User: What does the starting design look like, and how does it sit on its target?
The target, an IPT/TIG domain-containing protein from Mycobacterium: MANDAPDAPAPPPQPAPPAGPVITAVGGRVLITGAGFLPNHSVTVRITRAGDDIADYLTYTTDADGRLSATLPPTAVAETAQIAASDHRPDPHGDHGLLWSNTVTVADGA
The starting nanobody: QVQLVESGGGLVQVGGSLRLSCVVSGSDIGLYVLGWYRQAPGKRREMVADIFPDGNALYAGSVKGRFTISRDNAKKTSYLQMNNVKPEDTGVYYCRLTPFDGYWGQGTQVTVSS

Computed backbone of the complex, before any changes:
């Protein structure tokens, strides 16, 4: 894009450099897709729920391009849940010293 | 058939140390999160520590710096080293192996006395 007329002191956000892997909840299904993980590597998917202090974990494997495709059991998302994923790379600023994806919320159809 | 067997619980004096062990049979553990959880009378079960496949660990704030979770994948065993124990550490300690739904041990009692 050869656009050369930016002038605002608060410009549109520049694309942030990727800080880590990214996941997305797909439609109304229990499908989580993601990218930016280590290729051919185990990924821990963390599931937390409001009012529940105990997280649940699932294990999936990324493809050769570092992409995640994870179909969650319906019971895991029977109530509103927060989902994040890690390939266990260390991150001193990450939750408990691990690099986590963004968090997505999967609602039970509210 | 997956089984988890805890050992090492018992009576310990305030400020003392105790080491819990959990042996897993019927499954490999190398790709899974292992955990230790506890329940005091009248309270909900709470996370004490989780250890990830690569050896990184999460701790409850109340035990961080005092407890250490570890794993030995070749022996299919999880350990919880409890140092400088306090009365609030009293409870039944459960080993957990996750995949989702998880497998739980039967629990081992830890009682901290003054």
């Amino acid at each position: 894009m050869a656009n050369d007329a930016p002038d605002a002191p608060a410009p549109p956000p520049q694309p942030a450099p990727p800080a880590g892997p990214v996941i997305t909840a797909v439609g109304g299904r229990v499908l989580i897709t993601g990218a930016g993980f280590l290729p051919n590597h185990s990924v821990t998917v963390r599931i937390t729920r409001a009012g529940d202090d105990i997280a649940d974990y699932l294990t999936y494997t990324t493809d050769a391009d570092g992409r995640l495709s994870a179909t969650l059991p319906p019971t895991a998302v029977a109530e509103t849940a927060q989902i994040a994923a890690s390939d266990h790379r260390p991150d001193p600023h990450g939750d408990h010293g691990l690099l986590w994806s963004n968090t997505v919320t999967v609602a039970d159809g509210a | 058939q997956v089984q988890l067997v805890e050992s090492g619980g018992g009576l310990v004096q305030v400020g003392g140390s105790l080491r819990l062990s959990c042996v897993v049979s019927g499954s490999d553990i190398g790709l899974y999160v292992l955990g230790w959880y506890r329940q005091a009378p009248g309270k909900r079960r709470e996370m004490v520590a989780d250890i990830f496949p690569d050896g990184n660990a999460l701790y409850a704030g109340s035990v961080k710096g005092r407890f250490t979770i570890s794993r030995d994948n070749a022996k299919k065993t999880s350990y919880l080293q409890m140092n400088n124990v306090k009365p609030e550490d009293t409870g039944v300690y459960y080993c957990r192996l996750t995949p989702f739904d998880g497998y739980w041990g039967q629990g081992t009692q830890v009682t901290v006395s003054s």

Expert: Every structure here, and every verdict on binding, is computed rather than measured. Numbering runs sequentially along each chain, not by an antibody scheme.

The binder's Val33, Asp50, Phe52 and Thr98 gather around Tyr57 on a target strand. CDR2 also reaches the target's loop residues His88, His96 and Leu98. In CDR3, Arg96 forms a salt bridge with target Asp56, and Phe100 pairs its backbone with that of target Tyr57. Framework residues meet the target loop bearing Gly51 and Ile54.

User: Does L31N/P99N undermine what this design does well?

Expert: No, it is predicted to build on it, and becomes the incumbent, the best so far. CDR1 position 31 loses its backbone hydrogen bond to target Thr59, but Asn99 in CDR3 bonds to that residue's backbone, using an amide that proline lacks. Framework Arg44 gains a salt bridge to target Asp53. Neither swap can take sole credit.

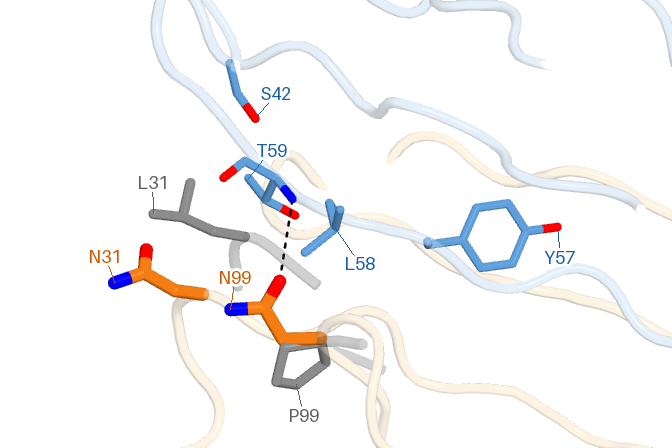
P99N and L31N near target Tyr57, Leu58 and Thr59, with old side chains gray, new ones orange and target residues blue. Dashes in these pictures mark polar contacts in a single prediction; the discussion ignores those that don't recur across predictions.

User: Is Y59G/R96K a gain, a loss or neutral?

Expert: A predicted loss. Gly59 in CDR2 keeps the backbone bond to target His96. Lys96 keeps the salt bridge but drops arginine's hydrogen bond to the target's Ala55 backbone. Arginine's branched tip may serve both partners better, though glycine could also loosen the binder.

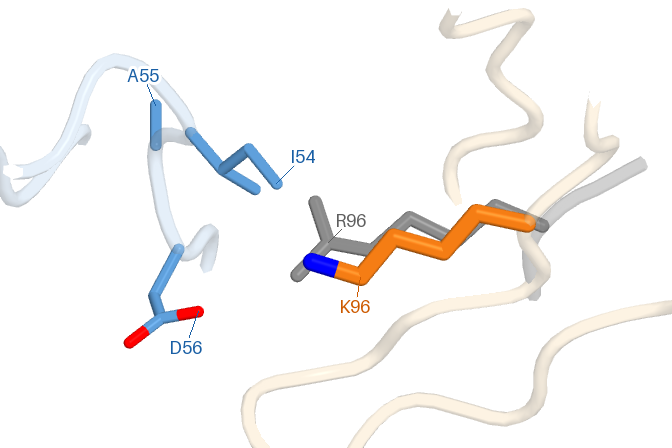
R96K beside target Ile54, Ala55 and Asp56.

User: Is D50E/F52L/L58R a stronger binder?

Expert: No, it is modelled as weaker. Glu50 preserves the bond to target Tyr57, but Leu52 loses the ring's packing against target Tyr57 and Leu98, and Arg58 gives up target Leu98 and Trp100. Thinner hydrophobic contact across CDR2 is a plausible cause.

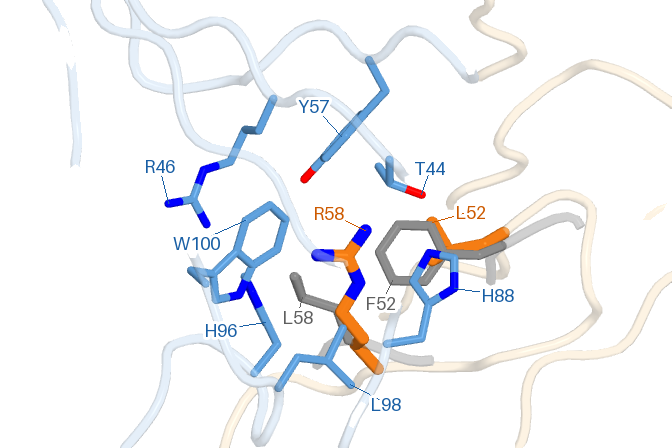
L58R and F52L near target Tyr57, His88, His96 and Leu98.

User: Does D50M/D54N/A57F undercut the incumbent?

Expert: Yes, severely, in the prediction. These CDR2 swaps replace Asp50 and Asp54, which hydrogen-bond to target Tyr57 and His88 respectively, and add bulk near target Leu98. The variant finds no reliable placement, so contacts cannot identify the cause.

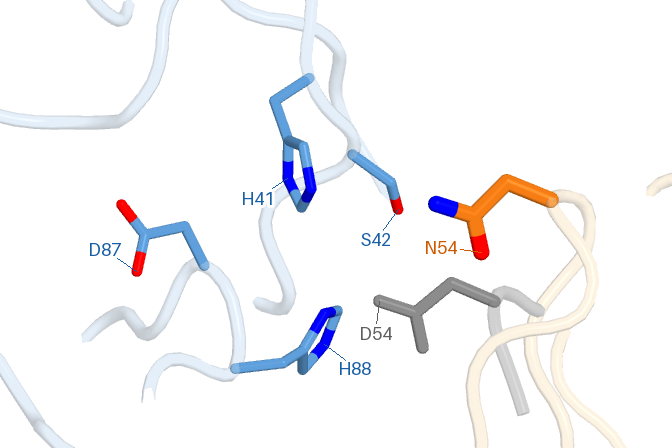
D54N near target His41, Asp87 and His88.

User: How would you label L58N?

Expert: A large predicted loss. The binder's Leu58 nestles against target His96, Leu98 and Trp100, while asparagine keeps only His96. Asn99's hydrogen bond also disappears. This lone swap suggests that the patch needs a nonpolar partner.

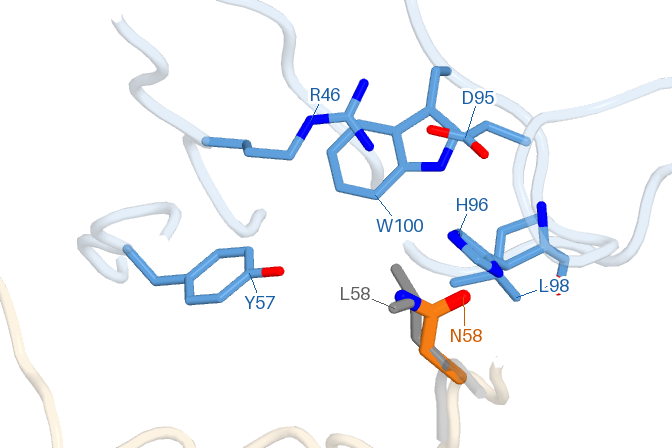
L58N facing target His96, Leu98 and Trp100.

User: Does Y59K bind more tightly?

Expert: No, it is computed to be equivalent, so Tyr59 stays. This position bonds to target His96 through its backbone, which lysine does equally well.

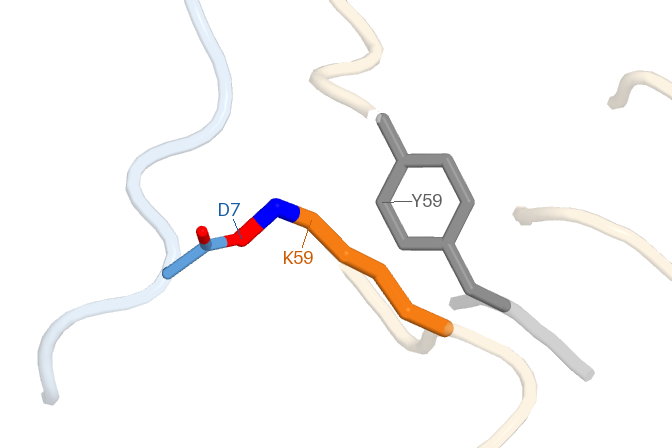
Y59K with target Asp7.

User: Does V33Q/N56G erode what already works?

Expert: Yes, predicted binding falls sharply. Gln33 in CDR1 still lies against target Tyr57, but Asp50's bond to that tyrosine goes, and Gly56 in CDR2 loses touch with target His88. A longer polar side chain may disturb the tyrosine's surroundings, or glycine may slacken the loop.

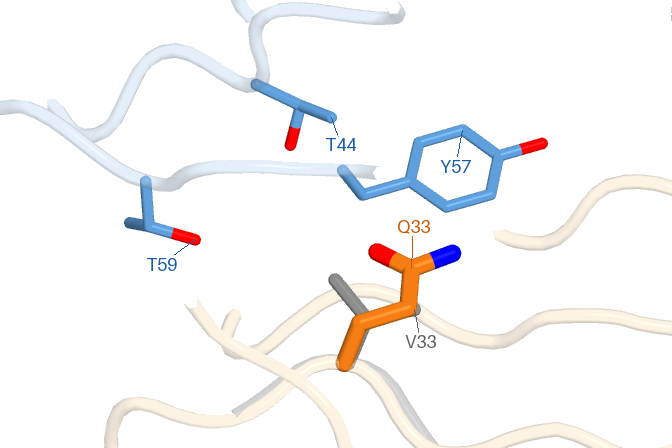
V33Q near target Thr44, Tyr57 and Thr59.

User: Where does N56T fall: gain, loss or neutral?

Expert: It is a predicted gain, and the new incumbent. Threonine keeps asparagine's contact with target His88 and adds target Leu98, probably helped by its methyl group. The gain comes despite losing Asn99's hydrogen bond and Asp54's packing on target His88.

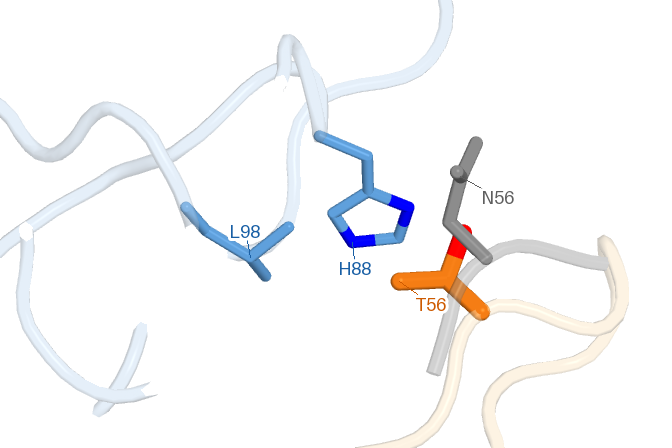
N56T beside target His88 and Leu98.

User: Is T56Y/F100K stronger than that?

Expert: No, it is predicted to be much weaker. Tyr56 keeps target Leu98 but leaves His88. Lys100 shifts toward target Tyr60 and Pro73, and both its backbone pairing and Asp50's bond with target Tyr57 are lost. Tyrosine may be too bulky here, but either swap could be responsible.

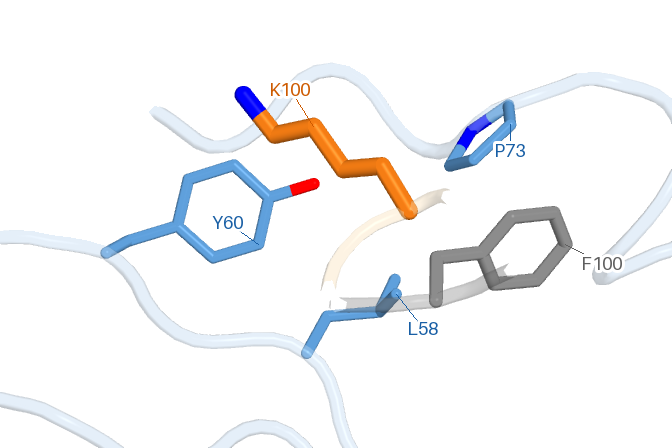
F100K near target Leu58, Tyr60 and Pro73, with the old binder laid onto the new pose.

User: Does T56A/F100L set the design back?

Expert: No, it keeps pace in the model, without being adopted. Ala56 touches target His88 but not Leu98. Leu100 preserves the backbone pairing and packing on target Leu58, so an aromatic ring seems unnecessary there.

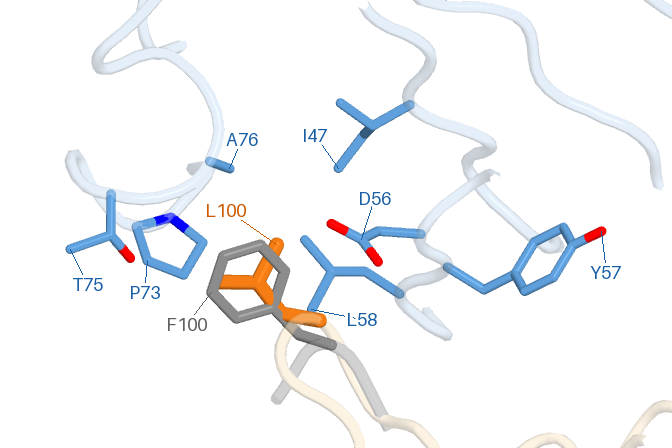
F100L among target Asp56, Tyr57, Leu58, Pro73 and Ala76.

User: What label does L58I earn?

Expert: A computed gain, and it is carried forward. Isoleucine meets target His96 and Leu98 just as leucine does, while Asn99's hydrogen bond and Asp54's packing return. Its branching may steady CDR2 while keeping the patch hydrophobic, though the direct contacts show no difference.

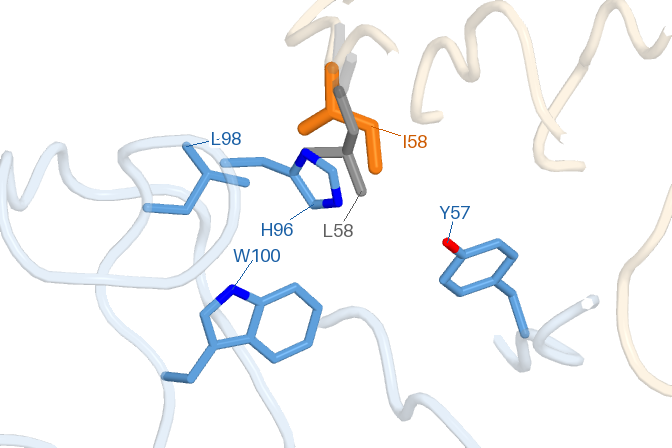
L58I near target Tyr57, His96, Leu98 and Trp100.

User: Does F100E strengthen binding?

Expert: No, predicted binding is level, so Phe100 stays. Glutamate retains only target Pro73, losing the packing on target Leu58 and the backbone pairing. Asp50's hydrogen bond goes too. These contacts don't explain the tie, but appear dispensable here.

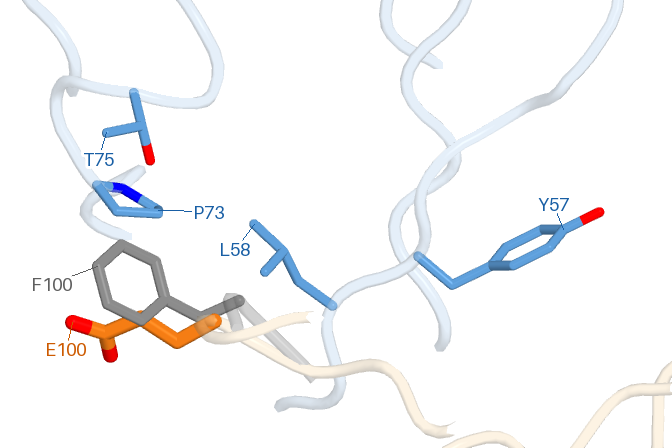
F100E near target Tyr57, Leu58 and Pro73.

User: Does D54N/R96I/T98V compromise the incumbent's strengths?

Expert: Yes, heavily, by prediction, and no dependable pose emerges. Isoleucine cannot reproduce Arg96's salt bridge or hydrogen bond, Asn54 removes a charge beside target His88, and Val98 removes a hydroxyl near target Tyr57. Both variants containing D54N lack a clear pose, but neither isolates it.

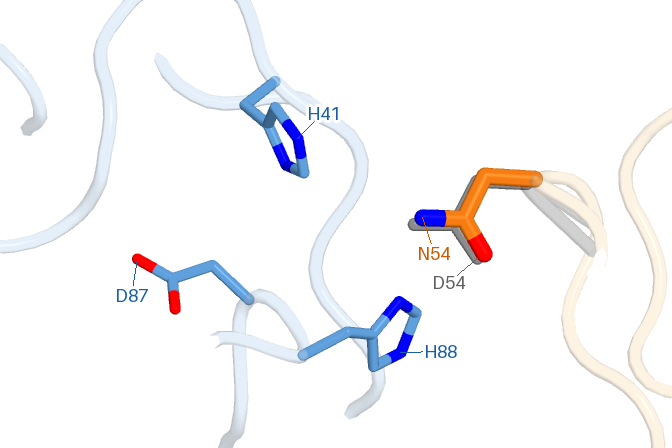
D54N near target His41, Asp87 and His88, with the variant laid onto the earlier design's pose.

User: Gain, loss or neutral for D54Y?

Expert: A modelled loss. Tyrosine spreads over target His41, Ser42 and His88 but forfeits aspartate's hydrogen bond to His88. Farther away, Arg44's salt bridge and Arg45's packing on target Ile54 vanish. The extra surface apparently fails to repay these losses.

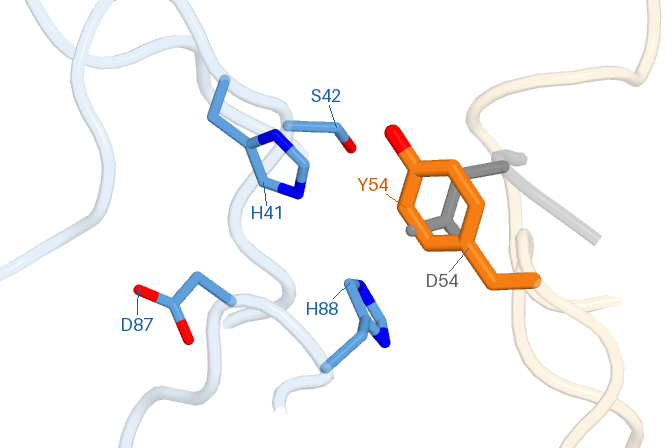
D54Y near target His41, Ser42 and His88.

User: Is D50L/F52T/Y59D a tighter binder?

Expert: No, it is expected to be far weaker. Leu50 cannot hydrogen-bond to target Tyr57, Thr52 loses target Thr44 and Tyr57, and Asp59 only grazes target His96. Since F100E sheds the position 50 bond without penalty, the missing ring is a likelier suspect, though it isn't isolated.

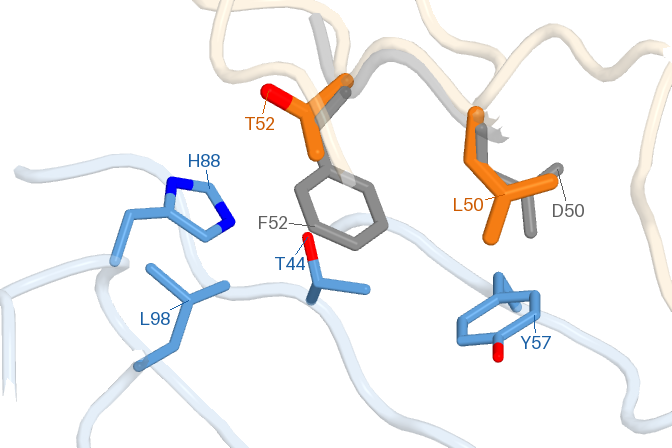
F52T and D50L near target Thr44, Tyr57 and His88.

User: Does F52Y spoil anything?

Expert: No, it holds its ground in the prediction, and Phe52 stays. Tyrosine covers the same target residues, Thr44, Tyr57 and His88, suggesting that the ring does the work and the hydroxyl adds little.

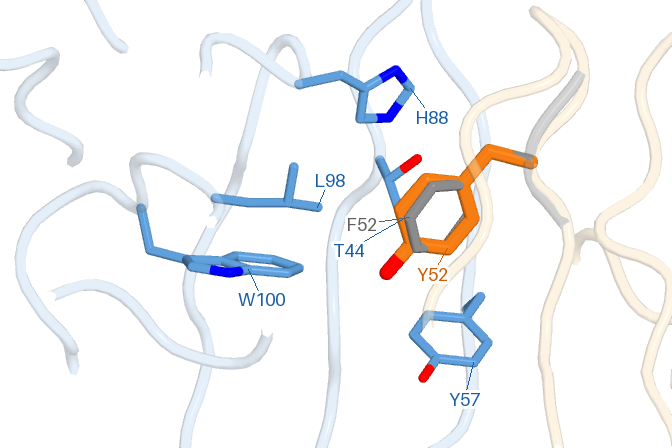
F52Y among target Thr44, Tyr57 and His88.

User: How does P53V/T98M/F100E rate?

Expert: As a predicted gain, making it the incumbent. Val53 in CDR2 keeps proline's contact with target Thr59, and Met98 in CDR3 keeps threonine's with target Tyr57. Ile58 trades target Leu98 for Tyr57, while the hydrogen bonds from positions 50, 99 and 100 drop out. F100E alone is neutral, so the other swaps probably contribute, perhaps through a snugger nonpolar fit around the tyrosine.

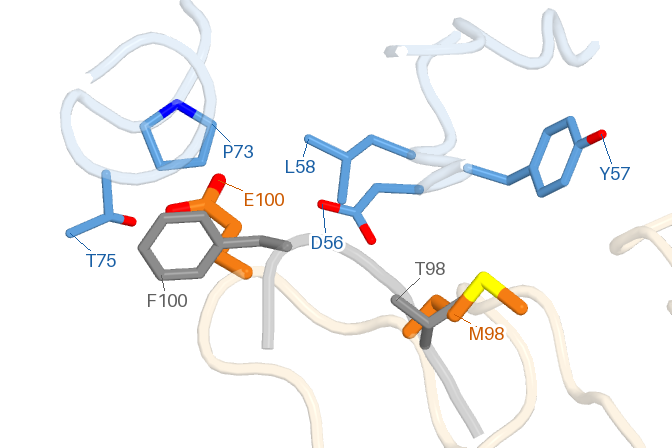
F100E and T98M near target Tyr57, Leu58 and Pro73.

User: Is Y59F/N99S/E100Y stronger?

Expert: No, it is computed to be comparable and is not kept. Positions 59 and 99 only brush target His96 and Leu58 respectively, before and after. Tyr100 adds target Leu72 to its Pro73 contact without evident benefit.

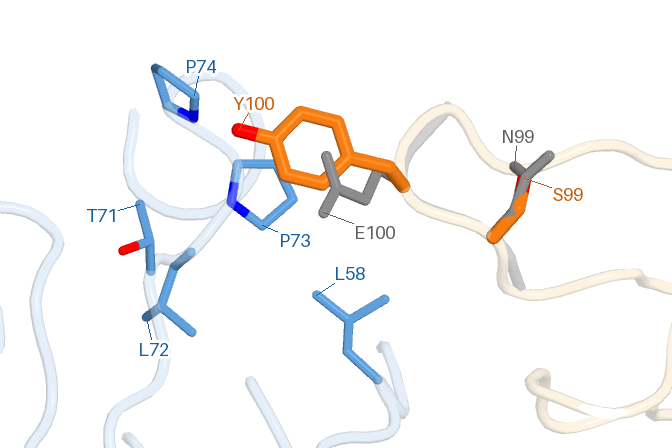
E100Y and N99S near target Leu58, Leu72 and Pro73.

User: Which design comes out best?

Expert: The one carrying L31N/P53V/N56T/L58I/T98M/P99N/F100E, predicted to bind far better than the start, with a confidently modelled interface.
Its sequence: QVQLVESGGGLVQVGGSLRLSCVVSGSDIGNYVLGWYRQAPGKRREMVADIFVDGTAIYAGSVKGRFTISRDNAKKTSYLQMNNVKPEDTGVYYCRLMNEDGYWGQGTQVTVSS

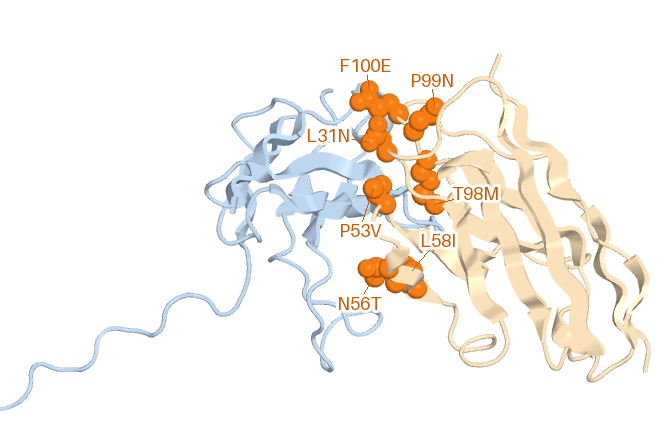
The whole final complex, with the target pale blue, the binder pale orange and side chains that differ from the start as orange spheres.

User: So what does this target want from a binder?

Expert: The predictions favor enclosing target Tyr57 with the binder's Val33, Asp50, Met98, Ile58 and an aromatic ring at 52. Position 58 does best with a branched hydrophobic side chain, and 56 with compact threonine against target His88 and Leu98. The favored polar anchors are Asp54 for target His88 and Arg96 for target Ala55 and Asp56, with framework Arg44 bridging to target Asp53.

Binder position 100 accepts phenylalanine, leucine, glutamate or tyrosine, and 59 accepts tyrosine, lysine or phenylalanine. The predictions argue against asparagine at 58 and tyrosine at 54. Less certainly, because those swaps come in groups, they discourage losing the ring at 52, replacing Arg96, or putting glycine or a bulky ring at 56.